Minibinder design against a Paenibacillus NarL/FixJ family response regulator

The target is a DNA-binding response regulator of the NarL/FixJ family from Paenibacillus, and the sequence used here may cover only part of the protein. The binder is a helical miniprotein of 68 residues.

Target sequence: MLKIKVLLADDQELILESLHIVLSMEEDLEIVGLAKNGEEAVKGCEQFMPDIVLMDINMPVMDGVAATALIKERIPATKIIMLTSYKEVEYVLAALSYGAEGYLLKALHPKDLAAGIRVVQAGGTLITQEMASKMIKSINNTTPAKNNEFGLTAREIEVQHKLATYKGCQLFLNIAIE

Starting binder: MSESERIFEENFRQLKEIHKKLHPEEDDEDEIEEQVLNALSQLIQDDEQYELFLKRKEELLKRKKKKQ

Predicted complex (target, then binder):
């Protein structure tokens, strides 16, 4: 069975070890690297070529937003899920604009965190309906006369139909059909 | 006790156990609690838990000051 290769990036040693322990209990996940800052996360992605990065936002040396931008530039196949705390959710928009595939609350139950990883690996996106609306408003404000003409509006409708809710956050399941 | 308080206390206990596994030689309970609280701040889910966190942090700081 092919395992999903996951790199963990968080500057808190106890959080890294907690995530390592709980996610290693999942048979289809393999933790291939641990990073304590964004620079280590970028280097770890270059070295280990993970499928998924769980990326904390606030880290020393290089934060998670900057690391996301670099990883998506250099290794666009790597999918990035931002890990956020209760008070940081509003800061996620920049990482999503750089191509992060979504965000999850760090405090989620381990099984729900693992489920989120599997959704993104399968091609899904993990954003709340509120965040999806903010992204679409940002695009439409640059070209307001084209709101009804772009496939971005059709994509917004598709994303909204596939939204799921968990503990005040929605897990979005976006299944690619071939 | 509320569900939020129960979750907060369980997270505190689990992080403390992880710290003891990682640093079995550490015997300063106030230092252990400081490291646990630093990590726990990342797992806060609501305002009730945030206030519990602040209370424990304040009590810890008072104890460390008294040792000076």
């Amino acid at each position: 069975m092919l395992k999903i290769k996951v790199l963990l990036a968080d500057d808190q040693e106890l959080i890294l070890e907690s995530l390592h322990i709980v996610l290693s209990m999942e048979e289809d996940l393999e933790i291939v690297g641990l990073a304590k800052n964004g620079e280590e996360a970028v280097k770890g992605c270059e070295q280990f070529m993970p499928d998924i990065v769980l990326m904390d936002i606030n880290m020393p040396v290089m934060d998670g937003v900057a690391a996301t931008a670099l990883i998506k530039e250099r290794i666009p196949a790597t999918k990035i899920i931002m890990l956020t705390s209760y008070k940081e959710v509003e800061y996620v928009l920049a990482a999503l604009s750089y191509g992060a595939e979504g965000y999850l609350l760090k405090a989620l139950h381990p099984k729900d965190l693992a489920a989120g990883i599997r959704v993104v690996q399968a091609g899904g996106t993990l954003i709340t309906q509120e965040m999806a609306s903010k992204m679409i408003k940002s695009i439409n404000n640059t070209t307001p006369a084209k709101n009804n003409e772009f496939g971005l509006t059709a994509r917004e409708i598709e994303v909204q139909h596939k939204l799921a809710t968990y503990k005040g956050c929605q897990l979005f399941l976006n299944i690619a059909i071939e | 006790m509320s569900e939020s308080e129960r979750i907060f206390e369980e997270n505190f206990r689990q992080l403390k156990e992880i710290h003891k596994k990682l640093h079995p030689e550490e015997d300063d309970e106030d230092e252990i609690e400081e490291q646990v609280l630093n990590a726990l701040s990342q797992l806060i889910q609501d305002d009730e838990q945030y206030e519990l966190f602040l209370k424990r942090k304040e009590e810890l700081l008072k104890r460390k000051k008294k040792k000076q």

The site combines a helical stretch of the target, including Glu13, Leu14, Ile15, Glu17 and Ser18, with nearby loops bearing Tyr86, Lys87, Lys106 and Ala107. At the start, the binder's first helix lies against the helical stretch, its second reaches the target's Leu14, Ile15 and Lys106, and its third meets the target's Tyr86 and Lys87.

Every structure and every verdict on binding here is computed, not measured. Each mutant is built on the best design so far, the incumbent, and is compared with it.

Mutant 1. The predicted effect of N11R on binding is positive. Asn11, in the binder's first helix, has no stable contact with the target. Arginine in its place rests against the target's Ala107 and forms a hydrogen bond to that residue's backbone. The likely explanation is reach: a long side chain ending in hydrogen-bond donors can get to a loop backbone that asparagine is too short to use. N11R is carried forward, and this mutant becomes the incumbent.

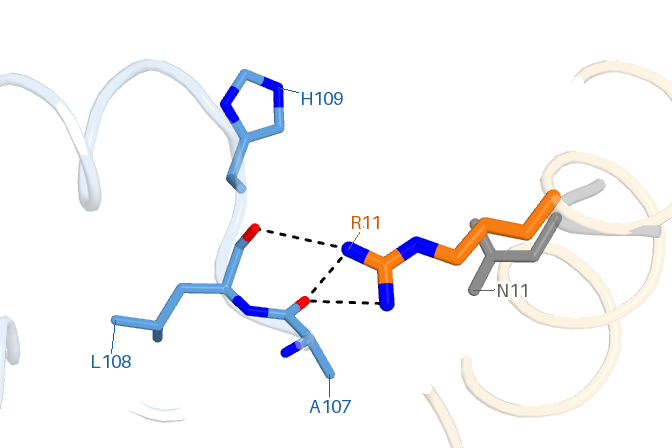
N11R in close-up, with the old side chain gray, the new one orange, and the target's Ala107, Leu108 and His109 blue. Only one of the repeated predictions is pictured each time, with dashes for its possible hydrogen bonds; the text counts only contacts that most of the models share.

Mutant 2. Against the target, E31Y/S41E makes for a better binder in the prediction. Both positions lie in the binder's second helix, and neither holds a lasting contact with the target before or after, so the contacts do not explain the gain. An indirect effect on the helix or on the distribution of charge is conceivable. Because the changes arrive together, neither can be credited alone. Both join the incumbent.

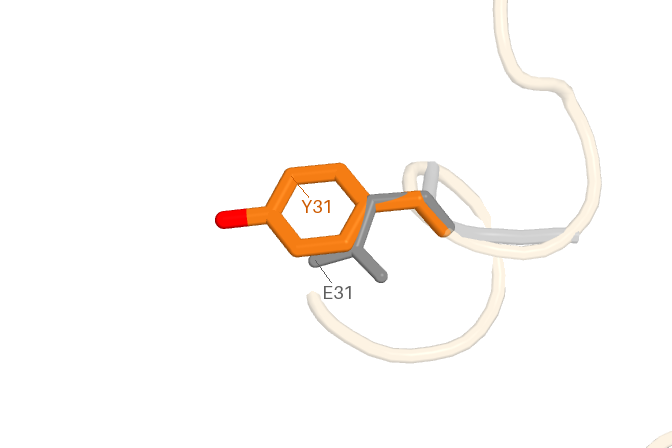
E31Y in close-up, with no target residue near enough to be drawn.

Mutant 3. D27E leaves predicted binding to the target essentially unchanged. The position is in the loop between the binder's first and second helices, and neither aspartate nor glutamate engages the target from there. The change keeps the negative charge and adds only a methylene group, so there is little for the interface to register. The incumbent keeps Asp27.

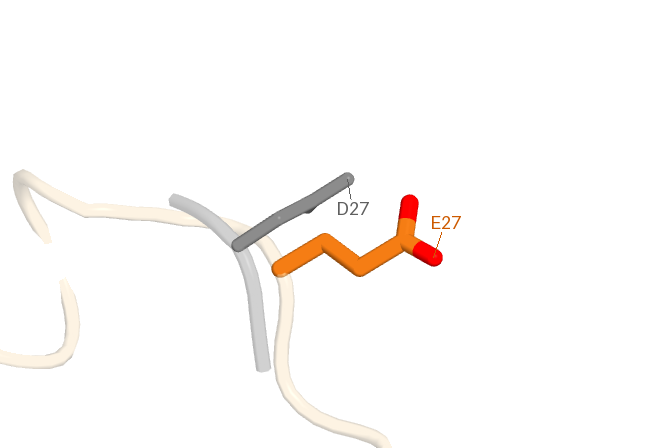
The binder around D27E, where no target residue lies within drawing range.

Mutant 4. As for K21R, the binder is expected to end up binding about as well as before. Lys21, in the binder's first helix, has no persistent partner on the target, and arginine only grazes the target's Glu17 and Ile21. A positive side chain near a glutamate looks favorable on paper, but such a glancing encounter apparently adds little. The incumbent stands.

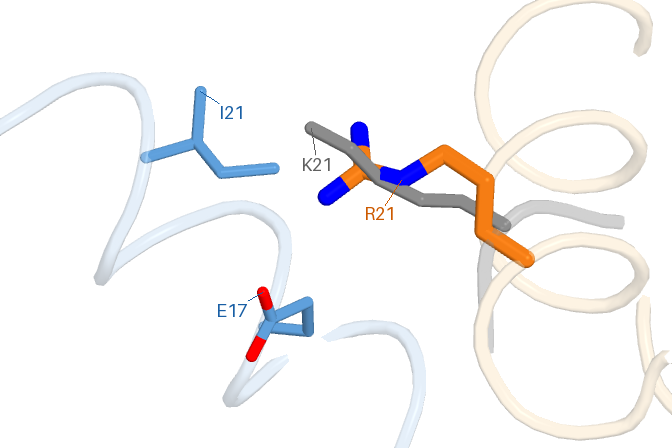
K21R beside the target's Glu17 and Ile21.

Mutant 5. The way I read the prediction, N38S/A39F is a large loss for binding. In the incumbent's second helix, Asn38 just brushes the target's Gln12, while Ala39 sits against the target's Leu14 and Ile15. The mutant yields no reliable bound arrangement, so its contacts cannot be described. I suspect that a phenyl ring does not fit where a methyl group already meets the target, although the serine's part cannot be separated out. Both changes are dropped.

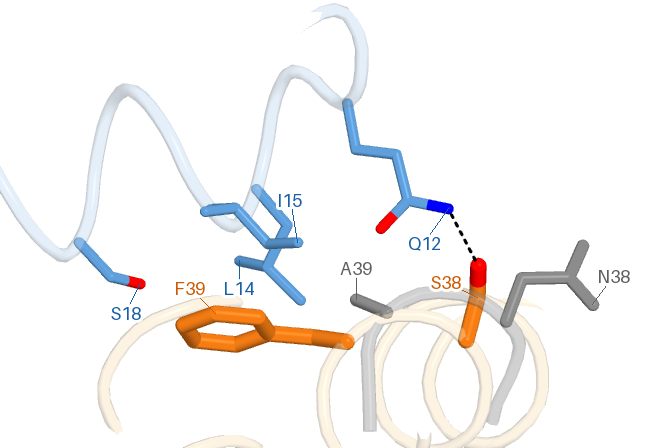
N38S/A39F with the target's Gln12, Leu14, Ile15 and Ser18.

Mutant 6. The computed effect of L22Q on binding is strongly negative. Leu22, late in the binder's first helix, lies against the target's Glu13 and Glu17. Glutamine keeps the contact with Glu17 but loses the one with Glu13. Although these target residues are charged at their tips, their side chains also offer nonpolar methylene groups. A branched hydrophobic residue probably covers those better than a polar amide does. Leu22 stays.

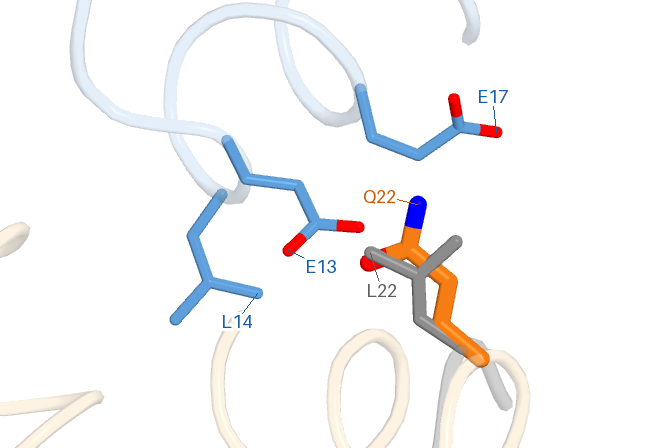
L22Q next to the target's Glu13, Leu14 and Glu17.

Mutant 7. Against the target, Q42Y makes for a worse binder as modelled. Gln42, in the binder's second helix, forms a hydrogen bond with the target's Lys106. Tyrosine gives that up and instead leans on the target's Gln12, Ile15 and Ser85, while the binder's Ala39 loses touch with the target's Ile15. The ring's new packing seems a poor trade for a well-placed amide and a close fit at the neighboring alanine. The incumbent retains Gln42.

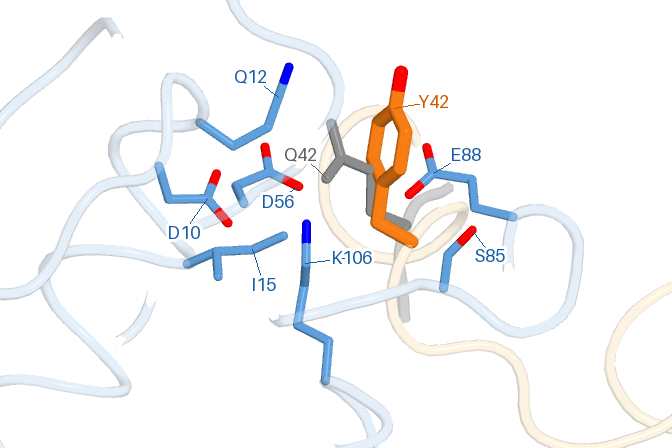
Q42Y among the target's Asp10, Gln12, Ile15, Asp56, Ser85, Glu88 and Lys106.

Mutant 8. L43Y sharply weakens predicted binding to the target. In the incumbent, Leu43 of the second helix rests on the target's Lys106. Tyrosine keeps that contact and also touches the target's Ile15, so the contacts alone do not account for the decline. One possibility is that a rigid ring with a polar hydroxyl fits this space less comfortably than leucine. Touching more of the target is evidently no guarantee of a better prediction, and the change is discarded.

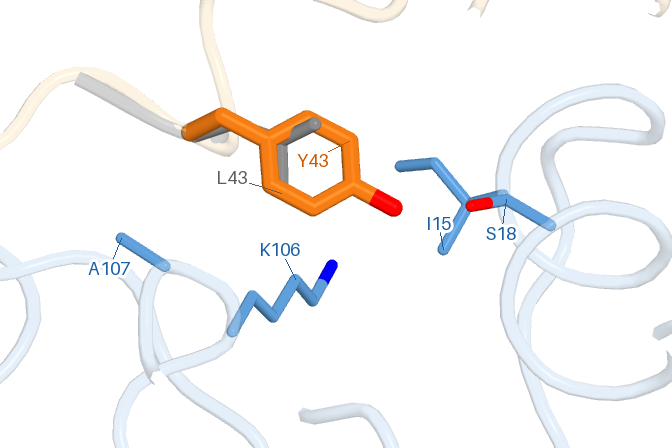
L43Y with the target's Ile15, Ser18, Lys106 and Ala107.

Mutant 9. As for D46Y, the binder ends up binding much worse in the model. Asp46 is in the loop between the binder's second and third helices and makes only marginal contact with the target's Tyr86. Tyrosine gets no firmer hold, and the binder's adjacent Gln45 loses its hydrogen bond to the backbone of the target's Ala107. Aspartate often stabilizes a turn or the start of a helix, so replacing it may disturb the loop that positions Gln45. Asp46 remains in the incumbent.

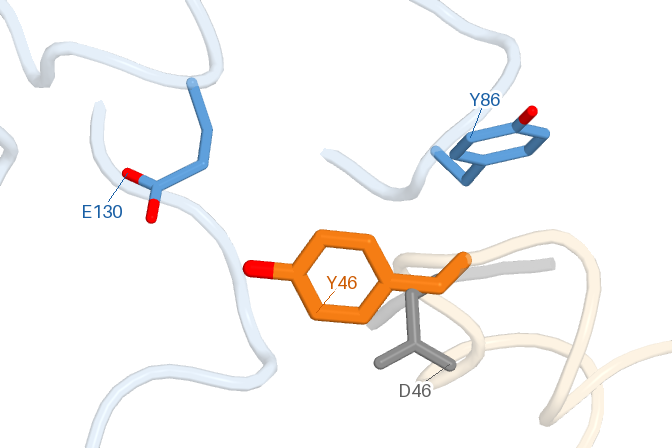
D46Y near the target's Tyr86 and Glu130.

Mutant 10. The way I see it, R11I/I18M is a heavy predicted loss for binding. Both changes fall in the binder's first helix. At position 11, isoleucine has no side-chain donor and gives up both the packing and the backbone hydrogen bond that arginine makes with the target's Ala107. At position 18, isoleucine lies on the target's Glu17, Ser18 and Ile21, whereas methionine meets the target's Leu14, Ile21 and Ile177. The binder shifts on the target, bringing its Ile44 against the target's Tyr86 and breaking the bond from its Gln45 to the target's Ala107 backbone. Losing the hold on that loop plausibly matters, in line with mutant 1, but the methionine may share the blame. Neither change is kept.

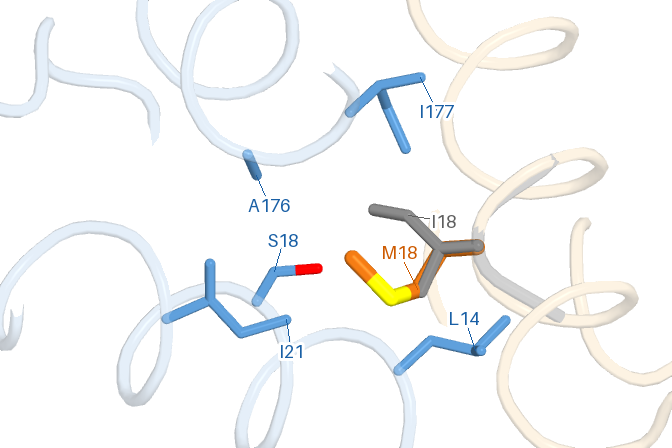
I18M, with the old binder superimposed on the new pose, beside the target's Leu14, Ser18, Ile21, Ala176 and Ile177.

Mutant 11. The modelled effect of Q14F on binding is positive. Gln14, in the binder's first helix, makes no sustained contact with the target. Phenylalanine settles against the target's Ser18 and Val22, and the binder's Lys21 now forms a salt bridge with the target's Glu17. The ring probably helps by covering nonpolar surface that glutamine leaves unused, extending the interface along the target's helix. Q14F is carried forward into the incumbent.

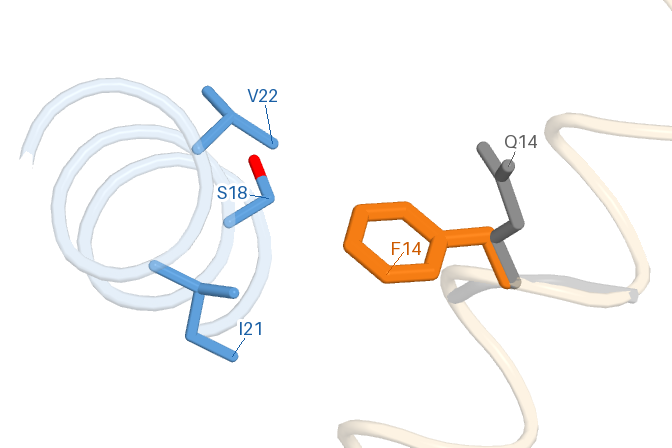
Q14F alongside the target's Ser18, Ile21 and Val22.

Mutant 12. Against the target, K21R, now on the incumbent containing Phe14, makes for a binder of about the same predicted strength. This time the binder's Lys21 starts out paired with the target's Glu17, and arginine keeps no regular contact at all. Since the salt bridge disappears at no clear cost, it seems to contribute little, as is common for ion pairs exposed to water. That also points to the ring's own packing as the source of the gain in mutant 11. Lys21 stays.

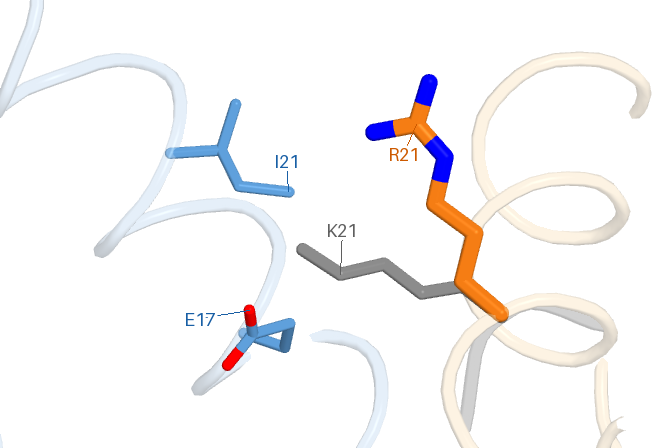
K21R on the later incumbent, with the target's Glu17 and Ile21.

Mutant 13. L15I/K21L greatly weakens computed binding to the target. In the binder's first helix, position 15 touches the target's Leu14 whether it holds leucine or isoleucine, while leucine at position 21 gives up the salt bridge with the target's Glu17 and gains nothing. With both changes in place, the binder's unchanged Ile18 loses its packing on the target's Leu14, Glu17 and Ser18. Given mutant 12, this loosening is a likelier cause than the missing salt bridge alone. Isoleucine branches closer to the backbone than leucine and could alter how the helix sits, but removing the positive charge at position 21 could matter too. The incumbent is unchanged.

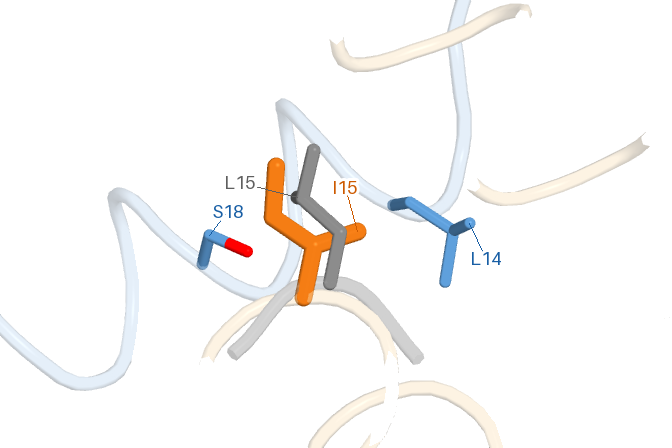
L15I with the target's Leu14 and Ser18.

Mutant 14. As for K64R, the binder is predicted to bind about as well as before. Position 64 is near the far end of the binder's third helix, and neither lysine nor arginine engages the target. Exchanging one positive side chain for another away from the interface would be expected to do little. The incumbent keeps Lys64.

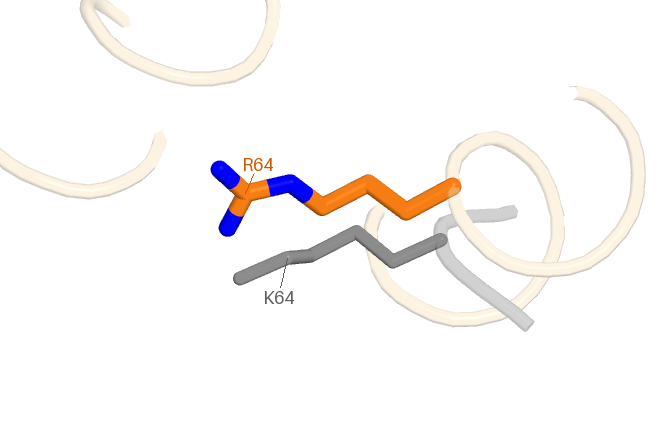
K64R in close-up, with no target residue close enough to appear.

Mutant 15. By my reading of the model, H19Y/K21I is a major loss for binding. Tyrosine at position 19 of the binder's first helix still contacts the target's Leu14, as histidine does, while isoleucine at position 21 drops the salt bridge with the target's Glu17. The binder's Phe14 also comes away from the target's Ser18, and its Ile18 from the target's Glu17. As in mutant 13, the helix seems to sit less snugly. Both mutants put a hydrophobic residue at position 21, which is suggestive, but each carries another change, and here the larger ring could be responsible. Both changes are set aside.

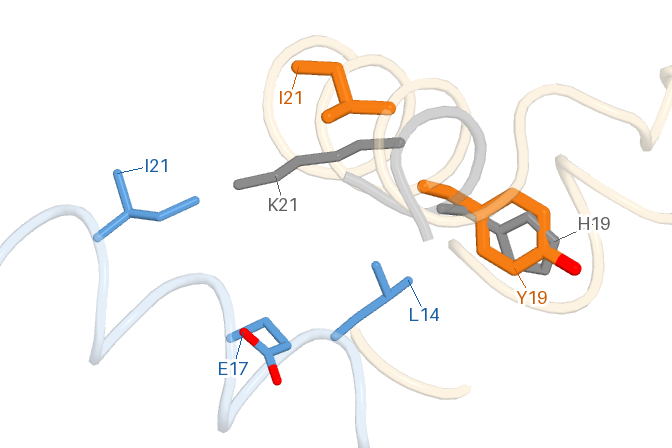
H19Y/K21I beside the target's Leu14, Glu17 and Ile21.

The best design overall is mutant 11, which carries N11R/Q14F/E31Y/S41E. Its predicted binding is far better than that of the starting binder, and its interface is modelled with confidence.

Final binder: MSESERIFEERFRFLKEIHKKLHPEEDDEDYIEEQVLNALEQLIQDDEQYELFLKRKEELLKRKKKKQ

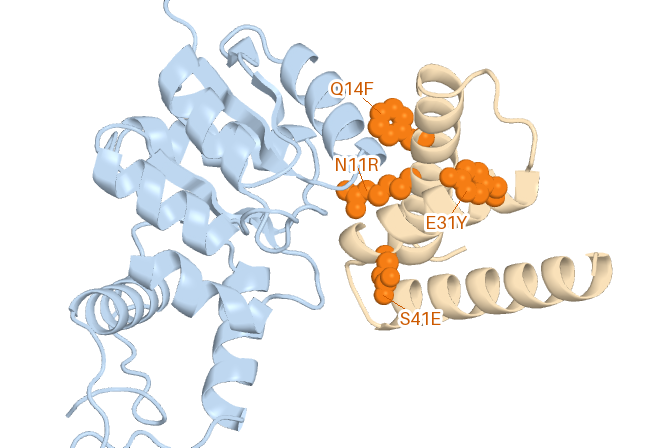
The whole final complex, with the target pale blue, the binder pale orange, and the side chains that differ from the start shown as orange spheres.

Along the target's helical stretch, the predictions favor a closely fitted, mostly nonpolar binder face. The binder's Phe14 covers the target's Ser18 and Val22, its Ile18 spans the target's Leu14, Glu17, Ser18 and Ile21, and its Leu22 lies on the target's Glu13 and Glu17. The binder's Leu15, His19 and Ala39 gather around the target's Leu14. Of these positions, the evidence is most direct for an aromatic ring at 14 and for leucine over a polar amide at 22.

At the target's loops, the predictions favor polar side chains with the right reach. The binder's Arg11 and Gln45 bond to the backbone of the target's Ala107, and its Gln42 bonds to the target's Lys106, with the binder's Leu43 packed alongside. The binder's His23, Asp47 and Tyr50 meet the target's Glu13, Tyr86 and Lys87 respectively in both the starting and final designs, though none is tested by a change. Lysine and arginine serve about equally at binder position 21, and Tyr31 and Glu41 are favored as a pair for reasons the contacts do not reveal.

The predictions argue against tyrosine at binder positions 42, 43 and 46 and glutamine at 22. With less certainty, because these come from paired changes, they also discourage a large residue at 39, hydrophobic residues at 21, and the replacements tried at 15, 18 and 19. Both individually traceable gains come from giving a partner to a position that had none, so the predictions favor extending the edges of this interface while preserving its existing packing and hydrogen bonds.